Side-chain substitutions in a nanobody against Albugo lumazine synthase

The starting design was a 115-residue nanobody modelled against 6,7-dimethyl-8-ribityllumazine synthase from Albugo, with all three CDR loops touching the target.

Target sequence: MNKAVLSLPLGRILIVAMEEPKPMIEALLLRCKDQLAKYQVQARNVHVLLLQDSDQFLLAIQQGYQANTFDGVICIGCVFPTKHRQVRPNVEDPSLPFRYDAVTHEVMEASLDMDVPIIWGVLPANDETDALEVFGLGKEEGFFAEEVATRVVKMALLNKILFCHPQKFE

Starting nanobody: EVQLVESGGGLVQTGDSLRLSCAASGSLFGVVYMAWFRQAPGKQRELVARVYPGDVISYADFAKVRFTISRDTAKQTVYLQMSSLRPEDTAVYYCAVRPRVEKYWGQGTQVTVSS

Predicted starting complex, target first:
Amino acid sequence: MNKAVLSLPLGRILIVAMEEPKPMIEALLLRCKDQLAKYQVQARNVHVLLLQDSDQFLLAIQQGYQANTFDGVICIGCVFPTKHRQVRPNVEDPSLPFRYDAVTHEVMEASLDMDVPIIWGVLPANDETDALEVFGLGKEEGFFAEEVATRVVKMALLNKILFCHPQKFE
Amino acid sequence: EVQLVESGGGLVQTGDSLRLSCAASGSLFGVVYMAWFRQAPGKQRELVARVYPGDVISYADFAKVRFTISRDTAKQTVYLQMSSLRPEDTAVYYCAVRPRVEKYWGQGTQVTVSS
Repeated sequence: MNKAVLSLPLGRILIVAMEEPKPMIEALLLRCKDQLAKYQVQARNVHVLLLQDSDQFLLAIQQGYQANTFDGVICIGCVFPTKHRQVRPNVEDPSLPFRYDAVTHEVMEASLDMDVPIIWGVLPANDETDALEVFGLGKEEGFFAEEVATRVVKMALLNKILFCHPQKFE
Repeated sequence: EVQLVESGGGLVQTGDSLRLSCAASGSLFGVVYMAWFRQAPGKQRELVARVYPGDVISYADFAKVRFTISRDTAKQTVYLQMSSLRPEDTAVYYCAVRPRVEKYWGQGTQVTVSS
């Protein structure tokens, strides 16, 4: 069943990812892209947008969607709510932890409004070491990025199956 | 202020099945994952499975085929269905729940699999 033979090709997959912390995000992106390739999503059909701020996810999704249609969207990132308590020269927004909840809600509403599956993989952590545990990248085995990629493919295929067989009774 | 209570452990024989439950008391907001870990005597605690928002589920390799994690959000409960148990599955099983950046652990439930 993992390689169901369907005549319905997937088009584009959009990945919207926070850029920092760079080594962790790069590892998640690589594992995500590798998994998409196992489902025959060609690399040229995987589009990546990088963000500096977690509150830009909705805008990035909307801008990507205006440029192209996508069969699915993956959001990947980590927010550090406790990091903002200390004033730093390049910290622009000390209200970041409060906005995280609002962005999460907005993106989930957008998924319904746009009729596109959006997999929300933006999670909070205390610091980078803690984030490695959350995403299963440290000493623990874990497949978060792979499972996110698998889920977006399955939801995108389900959407195509449902719309290719219109119900006669509705 | 979250308390976790595991149940369902016990002594079973090789090949048996067992279902663990973990109920959370208190309010849970922004749950990042619910998970099961285990620790065998003399070994480090290791992940068994995690369930993330949207039912994204990650299993350790030893658990992929034989174990199933699930949750009941209304009851704030996470389950671990274990099948085809082997003596090497003998361990204390711990549930963990992570609301946002906080992590809460249960006291553990002993699972012993006799040969």

Residues are numbered sequentially along each chain, not by an antibody scheme. In CDR1, V32 lay against target L123 and P124. In CDR2, Y52 and V56 shared target F144, while R50 formed salt bridges with target E133 and E140. In CDR3, R98 paired with target D130 and E133, and R100 with target D101. All structures and binding changes described here were computed, not observed.

1. The first variant combined V32I, Y52F, R98Y and V101I. The original side chains had together covered target L123 through N126 and reached P81, D130, E133 and V134. The predicted effect on binding was strongly unfavorable, and no reliable pose emerged. Losing the hydroxyl of binder Y52 or the charge of R98 may have mattered, but no single substitution could be blamed.

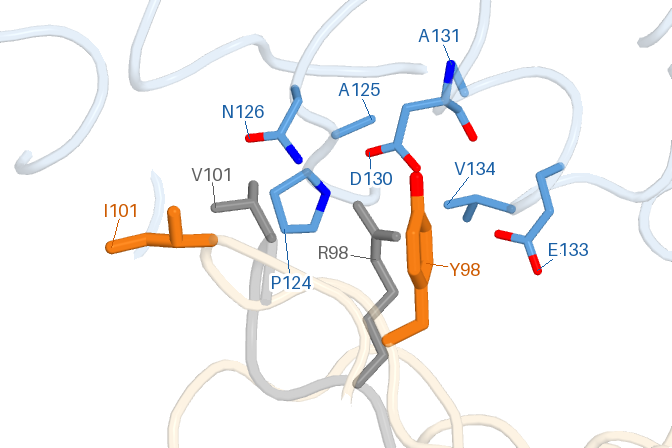
V101I and R98Y are overlaid on the earlier pose near target P124, N126, D130 and E133, with old side chains gray, new ones orange and target residues blue. The close-ups each come from a single predicted structure, whose polar contacts are dashed; the description keeps to bonds found in a majority of the models.

2. Y33R, Y52R, S58M and R100T replaced residues that had made polar contacts with target E133, V134, F143 and D101, respectively. Relative to the starting design, the set was predicted to disfavor complex formation severely. The variant could not be placed with confidence, perhaps because so many polar partners changed at once.

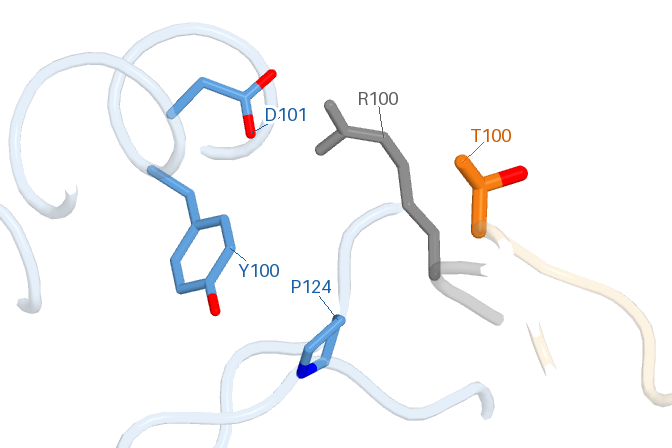
R100T is overlaid on the earlier pose beside target Y100, D101 and P124.

3. R100Y alone removed the salt bridge to target D101. Predicted affinity improved, and the substitution was carried forward. The tyrosine nestled against target P81, L96, P97, Y100 and P124, while binder F29 reached target F98 and the backbone of binder G30 hydrogen-bonded to target D101. A broad aromatic ring probably suited this proline-rich, largely nonpolar patch better than a flexible cation did.

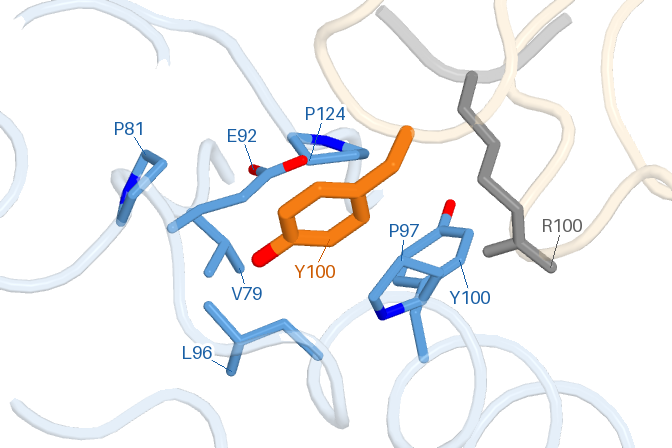
R100Y is shown among target P81, L96, P97, Y100 and P124.

4. F29S, V31L, V56I and P99V came together. Binder F29 had touched target P97 and F98, and binder V56 the target helix from F144 to R151; the other two had made little or no contact. Compared with the best design so far, the variant was predicted to roughly preserve affinity, and it was not kept. Binder I56 stayed on the helix, whereas S29 only grazed target D101, suggesting that the phenylalanine contacts were dispensable or compensated.

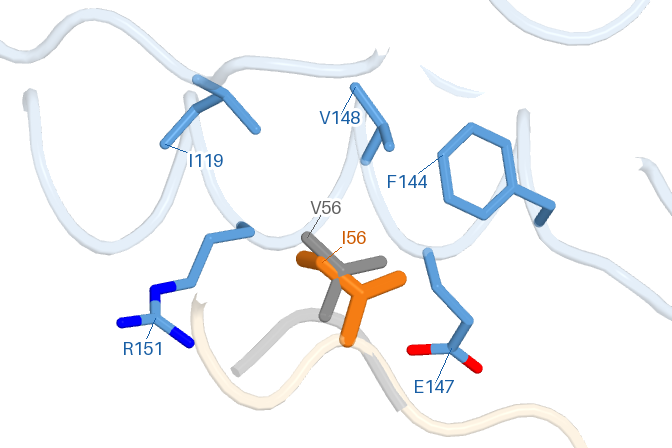
V56I is shown beside target F144, E147, V148 and R151.

5. V32M, D55E, S58M and Y100V altered, respectively, packing against target L123 and P124, a glancing contact with R151, a hydrogen bond to the F143 backbone and the ring on the proline-rich patch. This binder was expected to bind far less tightly, and its pose was uncertain. Valine may have been too small to replace the ring, although the other substitutions could also have been responsible.

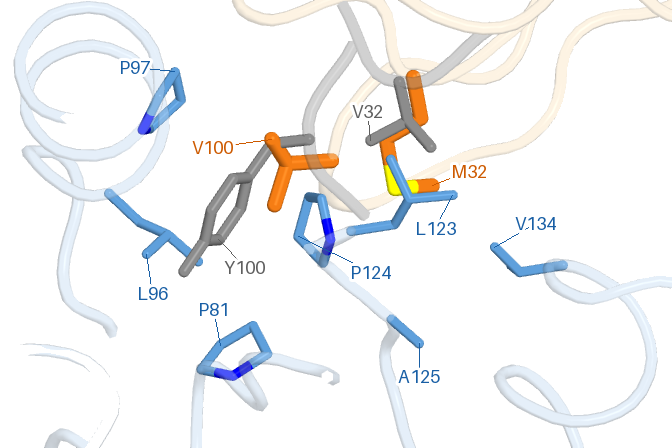
Y100V and V32M are shown near target P81, L96, P97, L123 and P124.

6. Y52K replaced a ring that had rested against target L123 and F144 and hydrogen-bonded to the V134 backbone. Its computed effect on binding was highly unfavorable, with no dependable pose. Lysine probably could not reproduce the ring's packing, and burying its charge among these nonpolar residues would be costly.

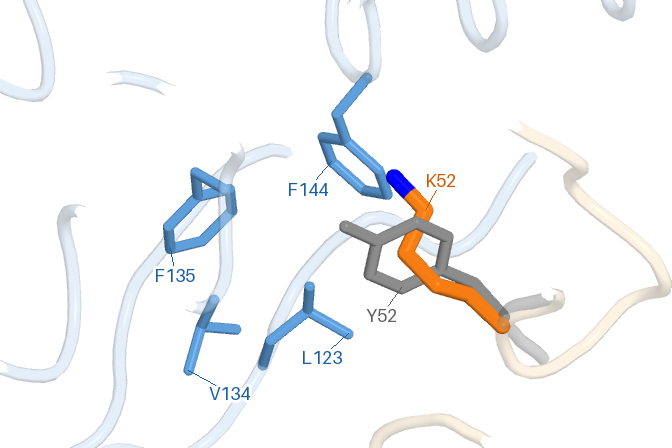
Y52K is overlaid on the earlier pose among target L123, V134, F135 and F144.

7. V32I added one carbon to the side chain touching target L123 and P124. In the model, it strongly disfavored complex formation relative to the best design so far. Isoleucine kept both contacts, and binder P53 gained one with target L123, but binder G30, R98 and Y100 lost theirs with target D101, V134 and P97, respectively. The extra bulk may have shifted the surrounding loops in this sequence context.

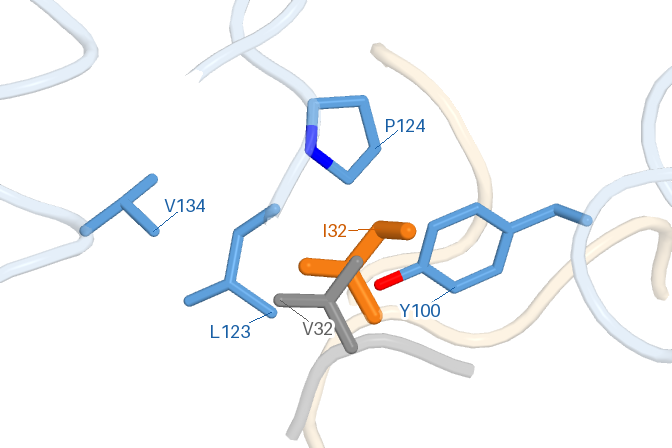
V32I is shown beside target Y100, L123, P124 and V134.

8. The next variant combined F29P, V32I, V56I and P99V. The first three positions had touched the target around P97, L123 and F144, respectively, while binder P99 had lacked a stable partner. Modelled affinity improved, and all four were carried forward. Binder P29 and I56 retained their predecessors' contacts, I32 additionally reached target Y100, and the backbones of binder V99 and target P124 gained hydrogen bonds to target N90 and binder R98, respectively. Because V32I alone had been harmful, adding one proline and removing another may have reshaped the loops to accommodate it, though the credit could not be divided.

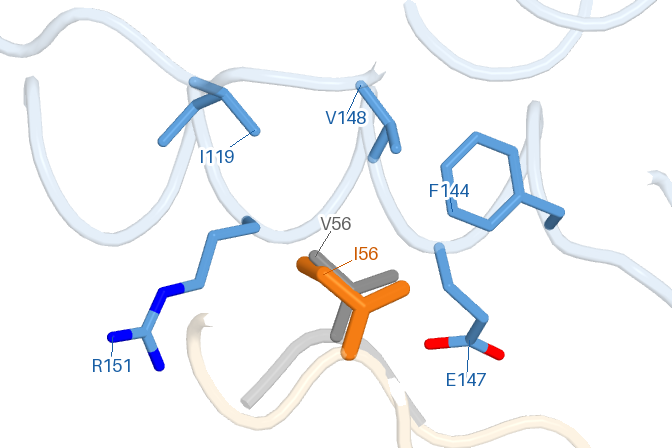
V56I is shown with target I119, F144, E147, V148 and R151.

9. D55G removed a CDR2 side chain with no lasting target contact. It was predicted to leave affinity about level with the best design so far and was not adopted. Glycine only brushed target R151, suggesting that the aspartate had contributed little. Elsewhere, binder P29 and G30 lost their contacts, while binder Y100 gained a hydrogen bond to target D101.

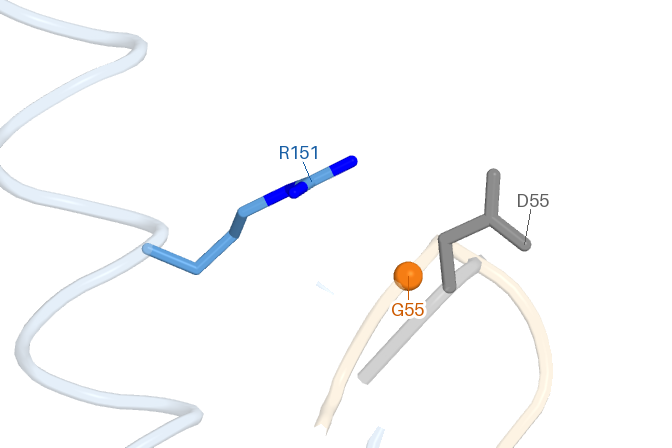
D55G is shown near target R151.

10. I32K put a charge where isoleucine had touched target Y100, L123 and P124. The resulting binder was expected to bind less tightly. Lysine still reached target Y100 and P124 but not L123, and binder P29 and G30 disengaged. An amine that prefers water was probably a poor match for this largely nonpolar surface.

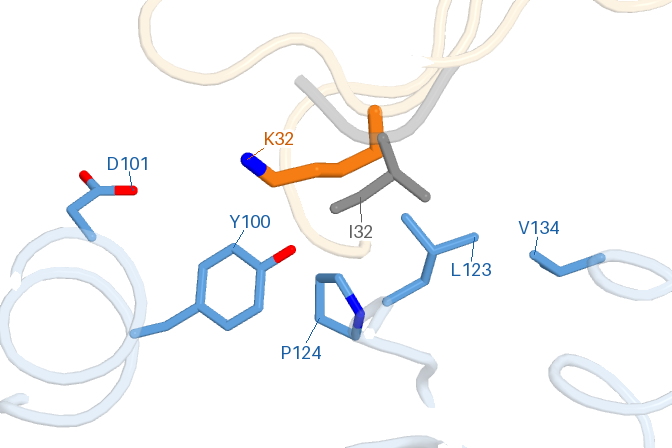
I32K is shown among target Y100, D101, L123 and P124.

11. Y100H shrank the binder ring that had spanned target P81, N90, L96, P97, Y100 and P124. The predicted effect on binding was about neutral, and tyrosine was retained. Histidine touched target P97 and hydrogen-bonded to D101, while binder P29 and G30 again lost contact. The new polar interaction may have offset the reduced packing.

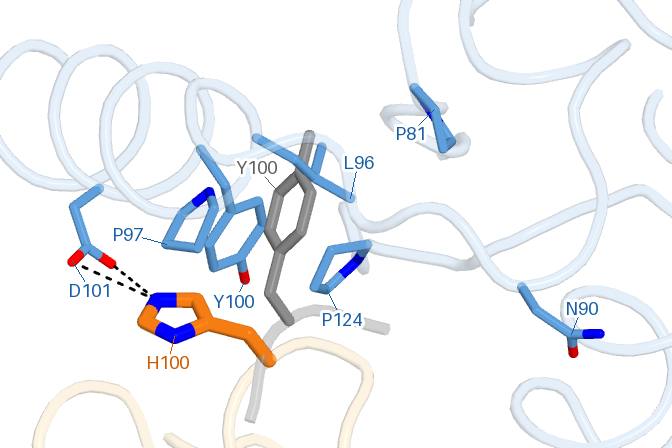
Y100H is shown with target P81, L96, P97, Y100 and D101.

12. Y33F removed the hydroxyl from a CDR1 ring that lay against target V134. In the model, complex formation seemed essentially unaffected, and the substitution was not kept. Phenylalanine made the same contact, suggesting that the hydroxyl added little in this design.

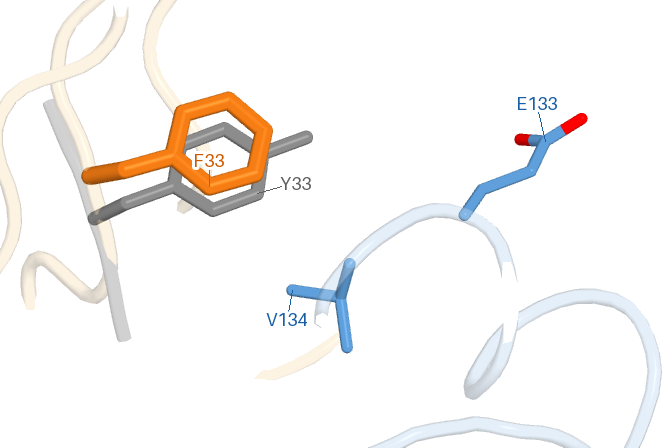
Y33F is shown beside target E133 and V134.

13. P29V replaced the CDR1 proline that had rested on target P97 and F98. Computed affinity improved, making this the best design so far. Valine itself made no persistent target contact. Binder Y100 left target L96 and replaced binder G30 as hydrogen-bond partner of target D101, and the binder D55 backbone bonded to target R151. Similar shifts had appeared in neutral variants, so the contacts did not explain the gain.

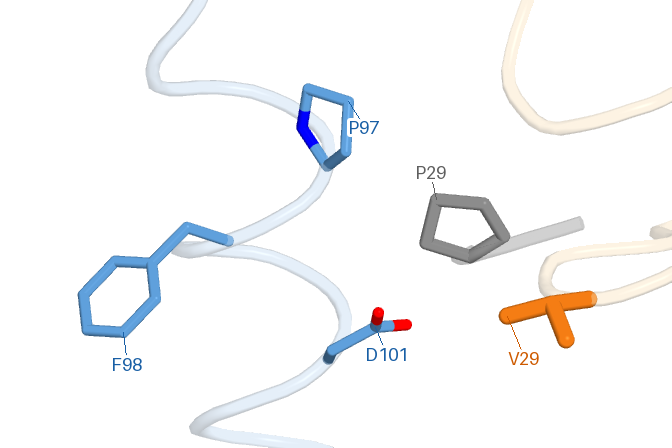
P29V is shown near target P97, F98 and D101.

14. I32V, I56S, R98Y and Y100R were made together. The isoleucines had covered target P124 and the F144 helix, the arginine had paired with target D130, and the tyrosine had bonded to target D101. Compared with the best design so far, the set was predicted to reduce affinity sharply, and it gave no trustworthy pose. Lost packing and a lost salt bridge were both plausible causes.

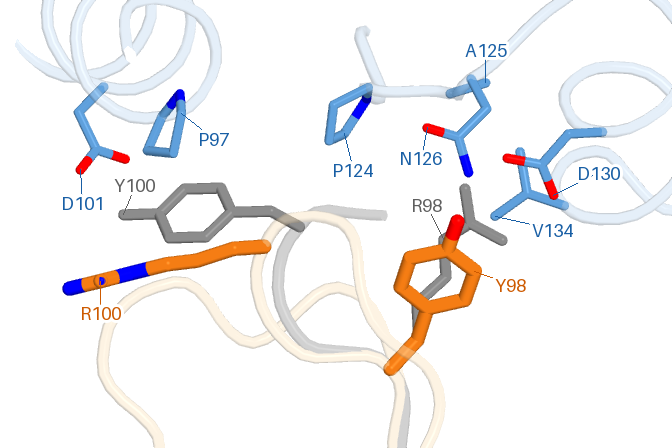
R98Y and Y100R are overlaid on the earlier pose near target P97, D101, D130 and V134.

15. R50S, Y52E, I57V and Y100H changed residues that had, respectively, paired with target E140, touched L123 and F144, grazed E147 and bonded to D101. This binder was expected to bind much less tightly, and the model could not position it reliably. Removing a positive charge and adding a negative one probably suited the acidic target surface poorly, although neither change was tested alone.

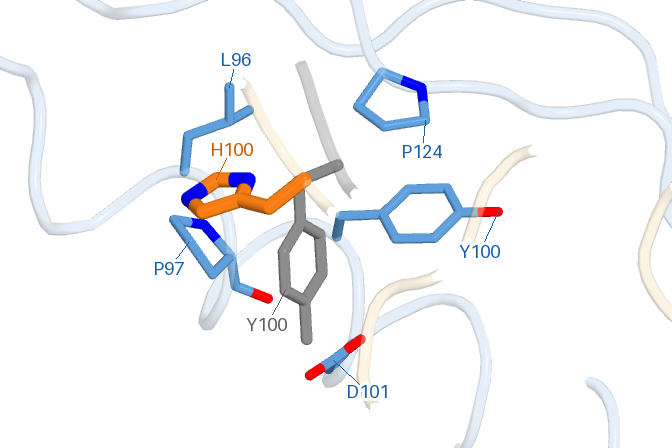
Y100H is overlaid on the earlier pose beside target L96, P97, Y100 and D101.

The best design overall was variant 13, which carried F29V, V32I, V56I, P99V and R100Y relative to the start. It was predicted to bind far better than the starting design, with a confidently modelled interface.

Final nanobody: EVQLVESGGGLVQTGDSLRLSCAASGSLVGVIYMAWFRQAPGKQRELVARVYPGDIISYADFAKVRFTISRDTAKQTVYLQMSSLRPEDTAVYYCAVRVYVEKYWGQGTQVTVSS

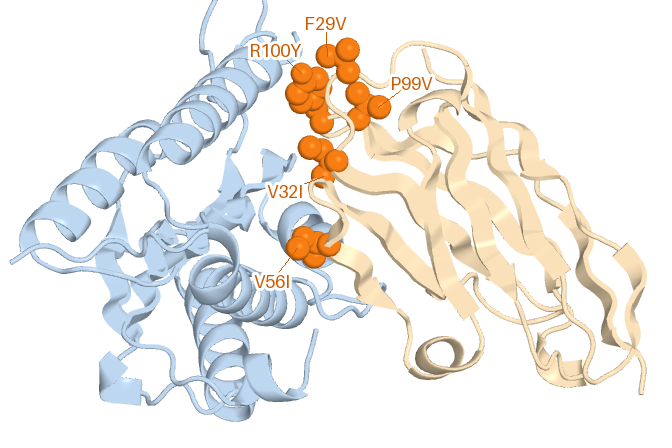
The final complex is shown with the target pale blue, the binder pale orange and the side chains that differ from the start as orange spheres.

The predictions favored a binder that covered the target's nonpolar patches and met the surrounding acidic residues with positive charge. Binder position 100 preferred an aromatic ring near target P97 and D101, with tyrosine and histidine about equal. Tyrosine at binder 52 suited target L123 and F144, valine or isoleucine at 56 fitted the F144 helix, and tyrosine or phenylalanine at 33 covered target V134. Position 32 favored a branched nonpolar residue, although isoleucine succeeded only alongside other loop substitutions. Valine outperformed proline at 29 without a steady contact of its own.

The predictions argued against lysine at binder 32 or 52, and every variant that replaced Y52 fared far worse. They also supported keeping binder R50 and R98 opposite target E140 and D130, and binder S58 against the target F143 backbone, though these three were only ever replaced in combination with other substitutions.